Scientist: The target is the SMODS and SLOG-associating 2TM effector domain-containing protein from Pseudomonadota.

Target sequence: MDPNTEISNENVRLKRSNKPGGDLHPAISSELFWDEEHRRQSLDVVFKRAEDHALNAINWYLHAKRSKKNCAQFLRIGMIGSSAIAGLLPLLSQIFQNQLSSLSPAWTTVALGVAGVLMAIDKFFGCSNAWMRFIAAEHRIRQALHEFQMDYDIEQSKWMDNLPSSEQAQAMLSRCKAFISQVDTLILQETNEWLVEFQNAIKQKDKPAQAKPILPQ

Starting minibinder: SEEKRRRLKELLKKAEEFLDKAIEENRELARNPSYGSSIELQRRLEKAGMEINFDIFIALLSD

Co-folded model of the target and the binder:
Amino acid sequence: MDPNTEISNENVRLKRSNKPGGDLHPAISSELFWDEEHRRQSLDVVFKRAEDHALNAINWYLHAKRSKKNCAQFLRIGMIGSSAIAGLLPLLSQIFQNQLSSLSPAWTTVALGVAGVLMAIDKFFGCSNAWMRFIAAEHRIRQALHEFQMDYDIEQSKWMDNLPSSEQAQAMLSRCKAFISQVDTLILQETNEWLVEFQNAIKQKDKPAQAKPILPQ
Amino acid sequence: SEEKRRRLKELLKKAEEFLDKAIEENRELARNPSYGSSIELQRRLEKAGMEINFDIFIALLSD
């Protein structure tokens, strides 16, 4: 890697801070000015960018969590409903023999089969496990975000109405960088948890299909 | 039954190859985290893993 090329690219993002008011979104970082007069505004931009990184991750987990929750609830309600129908059909057939004979015991078997398929779907796709995993990941990121927001408020209280020094700005930039890395680490931890679940599922499926059908009971 | 077993064995091998690659990608990203890449990696890996799981599920049901 050419260090002059890497330095030049970073300098473009930082040195272009002499052009206030640019509107290029991936190049918003190139609109940052670090002279004493603009330093506080630039810190607020970097803070917001770091905060948005975490908020985007939280929003992703919230939507993914809702989808997995709905999947798990639908499967559970379907399993309970199918089982209840299977249990009630013989009783209804016994009570209303003439009118319900078309609701033969074969429909009880179909209802139990549907319940078994829904259970197998839930087991193979892990909707309940994913829902819980996403709740935990979202919570960890929210905790980190609240702590980061508090740290920023604490630093701003030290500045009061003054402009931050170059040293204060660098310290806050380092905290923002650490926070972004922290959020990324939390996301990668969740990915690793999923990979372990996937690996365990493969091990179970790698057992020979030893004429052991998947029996719902 | 023999065709089902052969297909399932192929799918499990594909799943193991996917897993090895995904673990390495996750480790590489953890060593050199880049802005926004963690969620993109997760989205891609989950989609690919779901497709493999679906294929395995269908192979088990086709019997």

All structures and binding changes here are computed predictions, not laboratory measurements.

The first trial is Ser38Arg. The binder's Ser38, on helix 2, hydrogen-bonds to the target's Asp184 and rests against its Ile187 and Leu188. Is this a gain-of-affinity mutation?

Colleague: No, it reduces predicted affinity. No reliable binding pose emerges, but arginine may be too bulky here.

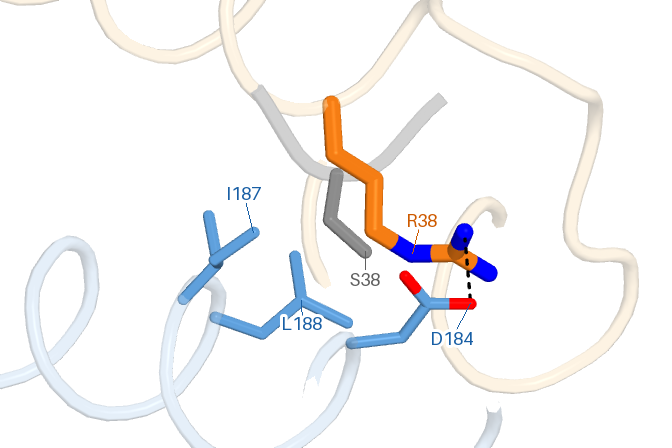
Ser38Arg, with the old side chain gray, the new one orange, and target Asp184, Ile187 and Leu188 blue. Dashes in these pictures mark polar contacts in a single prediction; some don't hold up in repeat predictions, and the text doesn't count them.

Scientist: Binder Phe18, on helix 1, lies against target Trp194 and Phe198, and binder Ile52 grazes the latter. What happens to binding with Phe18Tyr+Ile52Val?

Colleague: Predicted binding deteriorates sharply, leaving the pose uncertain. Burying tyrosine's hydroxyl could be costly, though either mutation may be responsible.

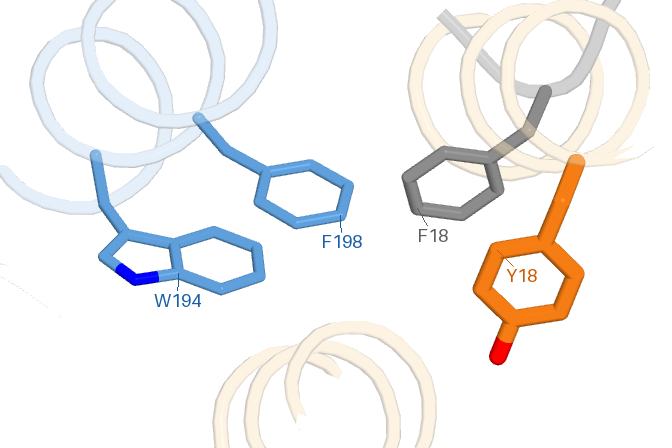
Phe18Tyr beside target Trp194 and Phe198.

Scientist: Binder Leu45 also touches target Trp194. Does Leu45Asn render the binder less effective?

Colleague: Yes, it is predicted to be less effective. There is no dependable pose, but a polar amide probably suits the indole ring less than leucine does.

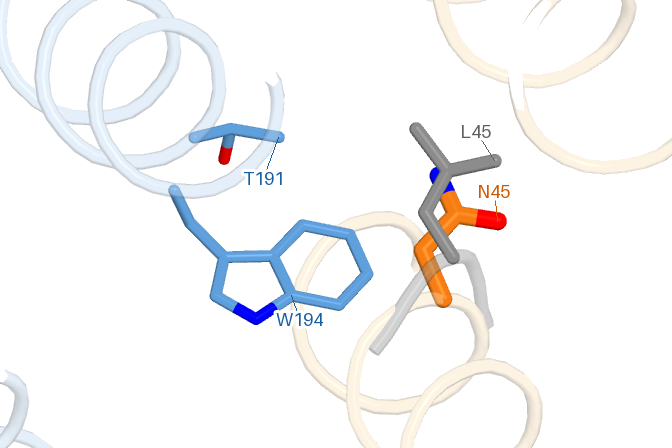
Leu45Asn beside target Thr191 and Trp194.

Scientist: Binder Glu46 forms a salt bridge with target Lys68. Does Glu46His gain affinity?

Colleague: Yes, modelled affinity improves, making this the current lead. Histidine meets target Phe134 and Trp194, suggesting that aromatic packing outweighs the lost bridge.

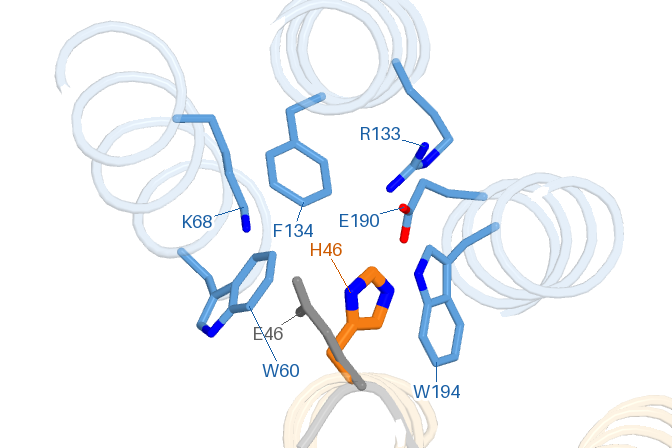
Glu46His among target Lys68, Phe134 and Trp194.

Scientist: Binder Leu19 contacts target Leu195, Phe198 and Gln199, while the binder's terminal Asp63 has no steady partner. What happens with Leu19Phe+Asp63Ser?

Colleague: Binding is expected to deteriorate. The new ring reaches target Trp194 and Ile202, and the serine stays free. The pose shifts: binder Asp20 gains a hydrogen bond to target Gln199, but binder Ala15 and Phe18 lose aromatic contacts. The larger residue may be displacing useful packing.

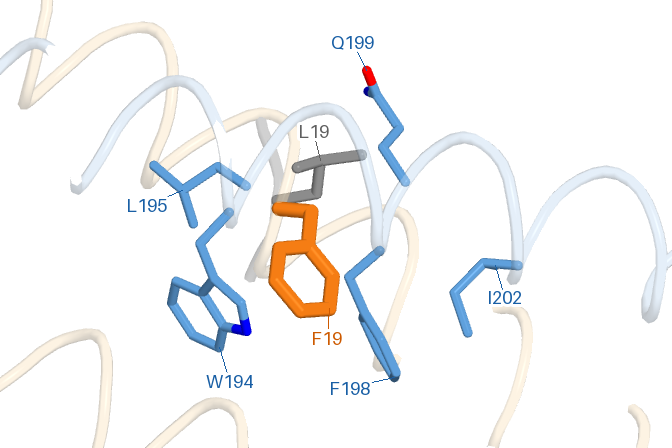
Leu19Phe among target Trp194, Leu195, Phe198, Gln199 and Ile202.

Scientist: Does Ser38Ala, which removes the hydroxyl bonded to target Asp184, make the binder less effective?

Colleague: No, it is predicted to be more effective, and the mutation joins the current lead. Alanine still nestles against target Asp184, Ile187 and Leu188, so a compact fit seems to matter more than the hydrogen bond.

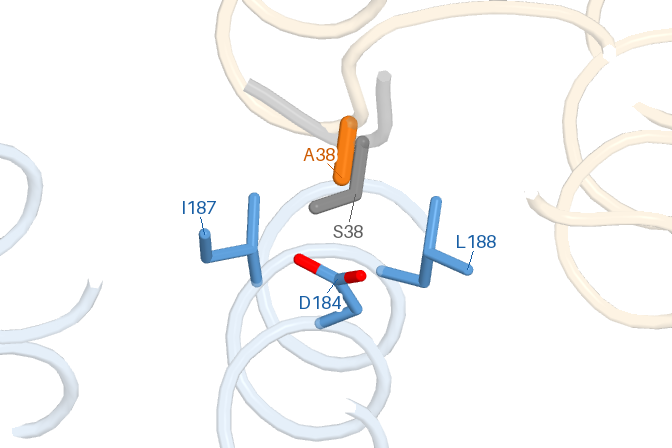
Ser38Ala beside target Asp184, Ile187 and Leu188.

Scientist: Binder Ala22 sits against target Leu195, and binder Ile52 only brushes target Phe198. Does Ala22Ile+Ile52Trp raise affinity?

Colleague: No, computed affinity falls steeply, with no trustworthy pose. Both mutations add bulk, so either might crowd the interface.

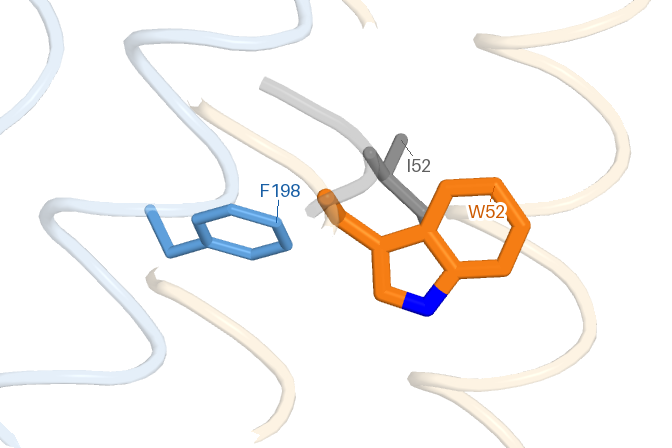
Ile52Trp beside target Phe198.

Scientist: Binder Ala15 contacts target Phe198 and Ile202, while binder Gly49 skims target Trp194 and Phe198. How does binding respond to Ala15Gly+Gly49Ala?

Colleague: It deteriorates greatly in the prediction, and the pose is unresolved. Glycine could loosen helix 1, or the added methyl on helix 2 could obstruct the target's rings.

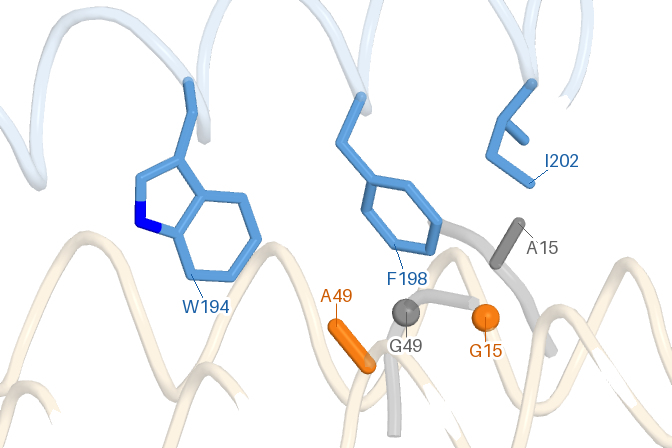
Ala15Gly+Gly49Ala near target Trp194, Phe198 and Ile202.

Scientist: Next is Ile23Glu+Ile39Leu+Gln42Arg+Leu60Glu. Binder Ile23 grazes target Leu195, and binder Ile39 touches target Trp60, Tyr61 and Ile187. Binder Gln42 meets target Trp60 and hydrogen-bonds to its Glu190, while binder Leu60 contacts target Phe124. Is the binder less effective?

Colleague: No, it is modelled as more effective, and all four enter the current lead. Binder Arg42 forms a salt bridge with target Glu190 and lies along its Trp60, Thr191 and Trp194, despite the target's positive Arg133 nearby. Binder Glu60 pairs with target Lys205, binder Leu39 reaches target Asn56 and Ala57, and binder Glu23 makes only glancing contact. The charge pairs plausibly help, but no mutation is isolated.

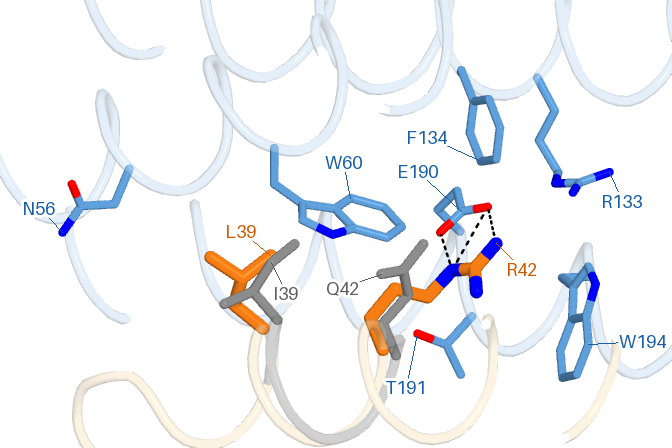
Gln42Arg+Ile39Leu among target Asn56, Trp60, Arg133, Glu190 and Trp194.

Scientist: Binder Leu19 touches target Leu195, Phe198 and Gln199, and binder Arg43 leans on target Trp60. Is Leu19Thr+Arg43Lys a gain-of-affinity pair?

Colleague: Yes, predicted affinity improves, and both are carried forward. Threonine keeps only target Gln199, while lysine stays on target Trp60. These contacts don't explain the gain.

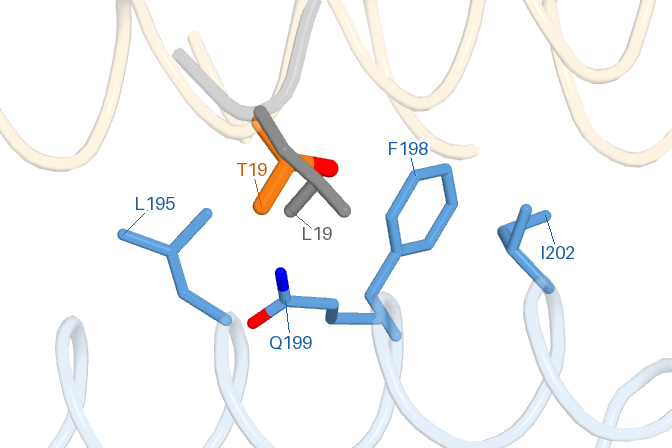
Leu19Thr near target Leu195, Phe198, Gln199 and Ile202.

Scientist: Consider Ala15Pro+Arg27Tyr+Ala38Leu+Gly49Ala. Binder Ala15 and Gly49 lie by target Phe198, binder Arg27 has no stable contact, and binder Ala38 meets target Asp184, Ile187 and Leu188. What happens to binding?

Colleague: It is expected to deteriorate badly. Proline keeps the old contacts, tyrosine finds none, and the new alanine meets target Trp194 and Phe198. Leucine retains only target Asp184, while binder Asn26 and Leu29 lose their hold on target Leu188. Leucine may wedge that end apart, and proline may distort helix 1, but the effects can't be separated.

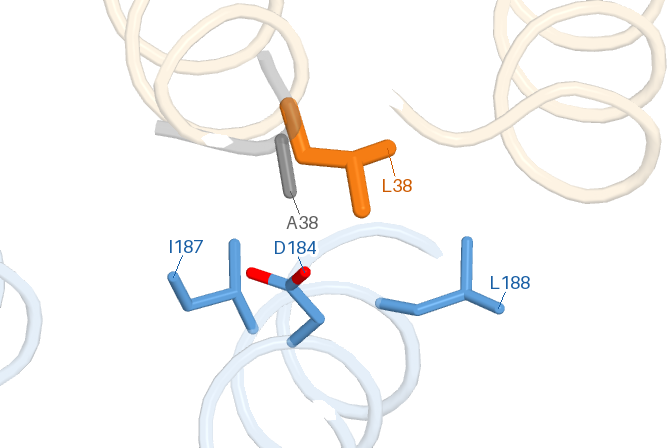
Ala38Leu beside target Asp184, Ile187 and Leu188.

Scientist: Binder Leu39 fits against target Asn56, Ala57 and Trp60. Does Leu39Tyr render the binder less effective?

Colleague: Yes, far less effective by prediction. Tyrosine touches the same residues, so contacts alone give no explanation. Its rigid, longer side chain may fit less well.

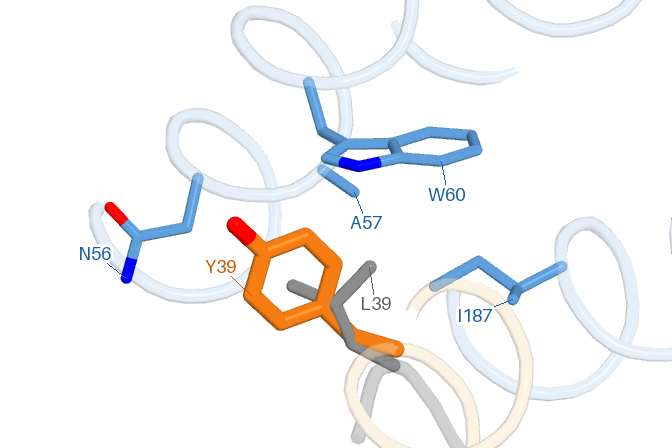
Leu39Tyr beside target Asn56, Ala57, Trp60 and Ile187.

Scientist: Leu12Phe+Leu39Asp+Arg42Gln+Ile56Ser changes that leucine again, along with the arginine paired with target Glu190. Binder Leu12 contacts target Ile202, Lys205 and Asp206, while binder Ile56 has no steady partner. Does affinity rise?

Colleague: No, computed affinity drops heavily, without a credible pose. Losing the salt bridge and placing a carboxylate near target Trp60 are both possible causes.

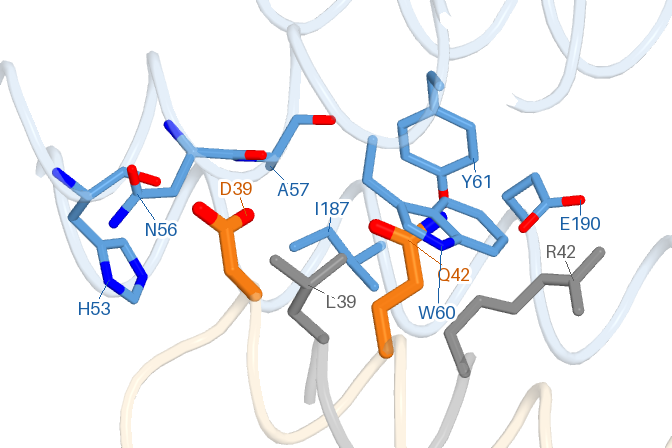
Arg42Gln+Leu39Asp, laid onto the earlier design's pose, near target Asn56, Trp60, Ile187 and Glu190.

Scientist: What happens with Ala38Asp, where the binder's alanine abuts target Asp184, Ile187 and Leu188?

Colleague: Modelled binding deteriorates severely. Aspartate keeps those neighbours but brings negative charge beside target Asp184, so repulsion is a likely cause. Binder Asn26 also trades its hydrogen bond to the backbone of target Leu188 for one to target Asn192, and binder Leu29 loses contact with that leucine.

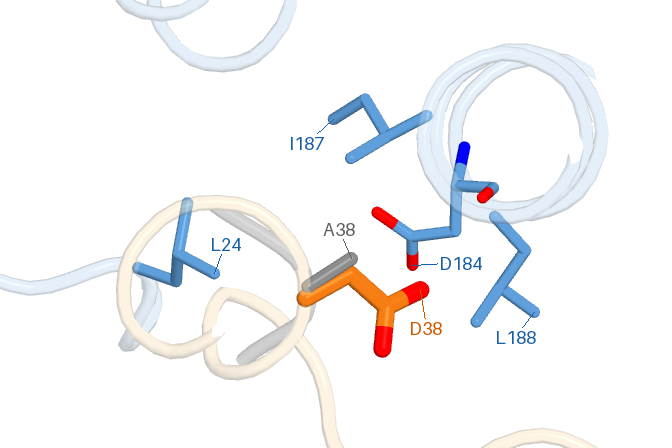
Ala38Asp beside target Asp184, Ile187 and Leu188.

Scientist: Ala30Tyr+Ala38Val+Leu45Thr+Phe57Val alters the same alanine. Binder Ala30 grazes target Leu188, while binder Leu45 and Phe57 contact target Trp194 and Phe124, respectively. Is this binder less effective?

Colleague: Yes, it is predicted to be much less effective. All four keep their partners, but binder Asn26 again loses its bond to the target backbone. Three new residues are beta-branched, which may weaken helix 2, and valine may crowd position 38. None can be blamed alone.

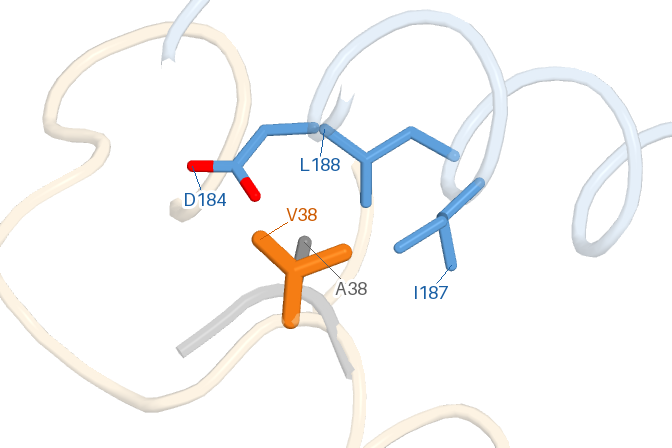
Ala38Val beside target Asp184, Ile187 and Leu188.

Scientist: Binder Lys43 rests on target Trp60. Is Lys43Gln a gain-of-affinity mutation?

Colleague: No, predicted affinity is about unchanged, so lysine stays. Glutamine touches the same ring, suggesting that positive charge is dispensable here.

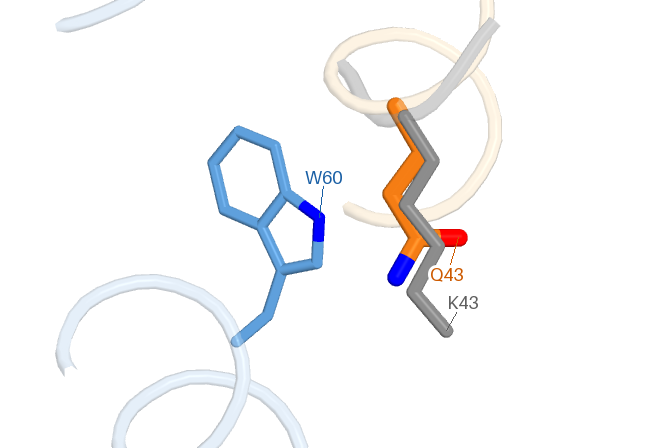
Lys43Gln beside target Trp60.

Scientist: Which design is best overall?

Colleague: The one carrying Leu19Thr+Ile23Glu+Ser38Ala+Ile39Leu+Gln42Arg+Arg43Lys+Glu46His+Leu60Glu. It is predicted to bind far better than the starting design, with a confidently modelled interface.

Its sequence is: SEEKRRRLKELLKKAEEFTDKAEEENRELARNPSYGSALELRKRLHKAGMEINFDIFIAELSD

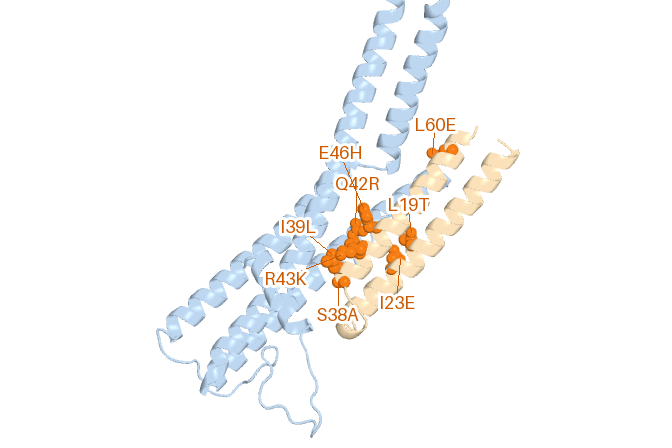
The final complex, with the target pale blue, the binder pale orange, and side chains that differ from the start as orange spheres.

Scientist: What does this target want from a binder?

Colleague: The predictions favor hydrophobic and aromatic packing along its helices. Binder Ala15, Phe18 and Leu45 cover the strip formed by target Trp194, Phe198 and Ile202. Binder Leu39 and His46 flank target Trp60, with the histidine also reaching target Phe134, and binder Phe57 meets target Phe124.

They favor a small, neutral alanine at binder position 38, with binder Asn26 bonded to the backbone of target Leu188. Binder Arg42 and Glu60 complement the charges of target Glu190 and Lys205, though these two, like binder Thr19, only appear in gains shared with other mutations. Binder position 43 accepts lysine or glutamine.

On the binder, the predictions argue against large or charged residues at 38, tyrosine at 39 and asparagine at 45. More tentatively, since the evidence comes from combined mutations, they disfavor replacing Ala15 or Phe18 and adding bulk at 19, 22, 49 or 52.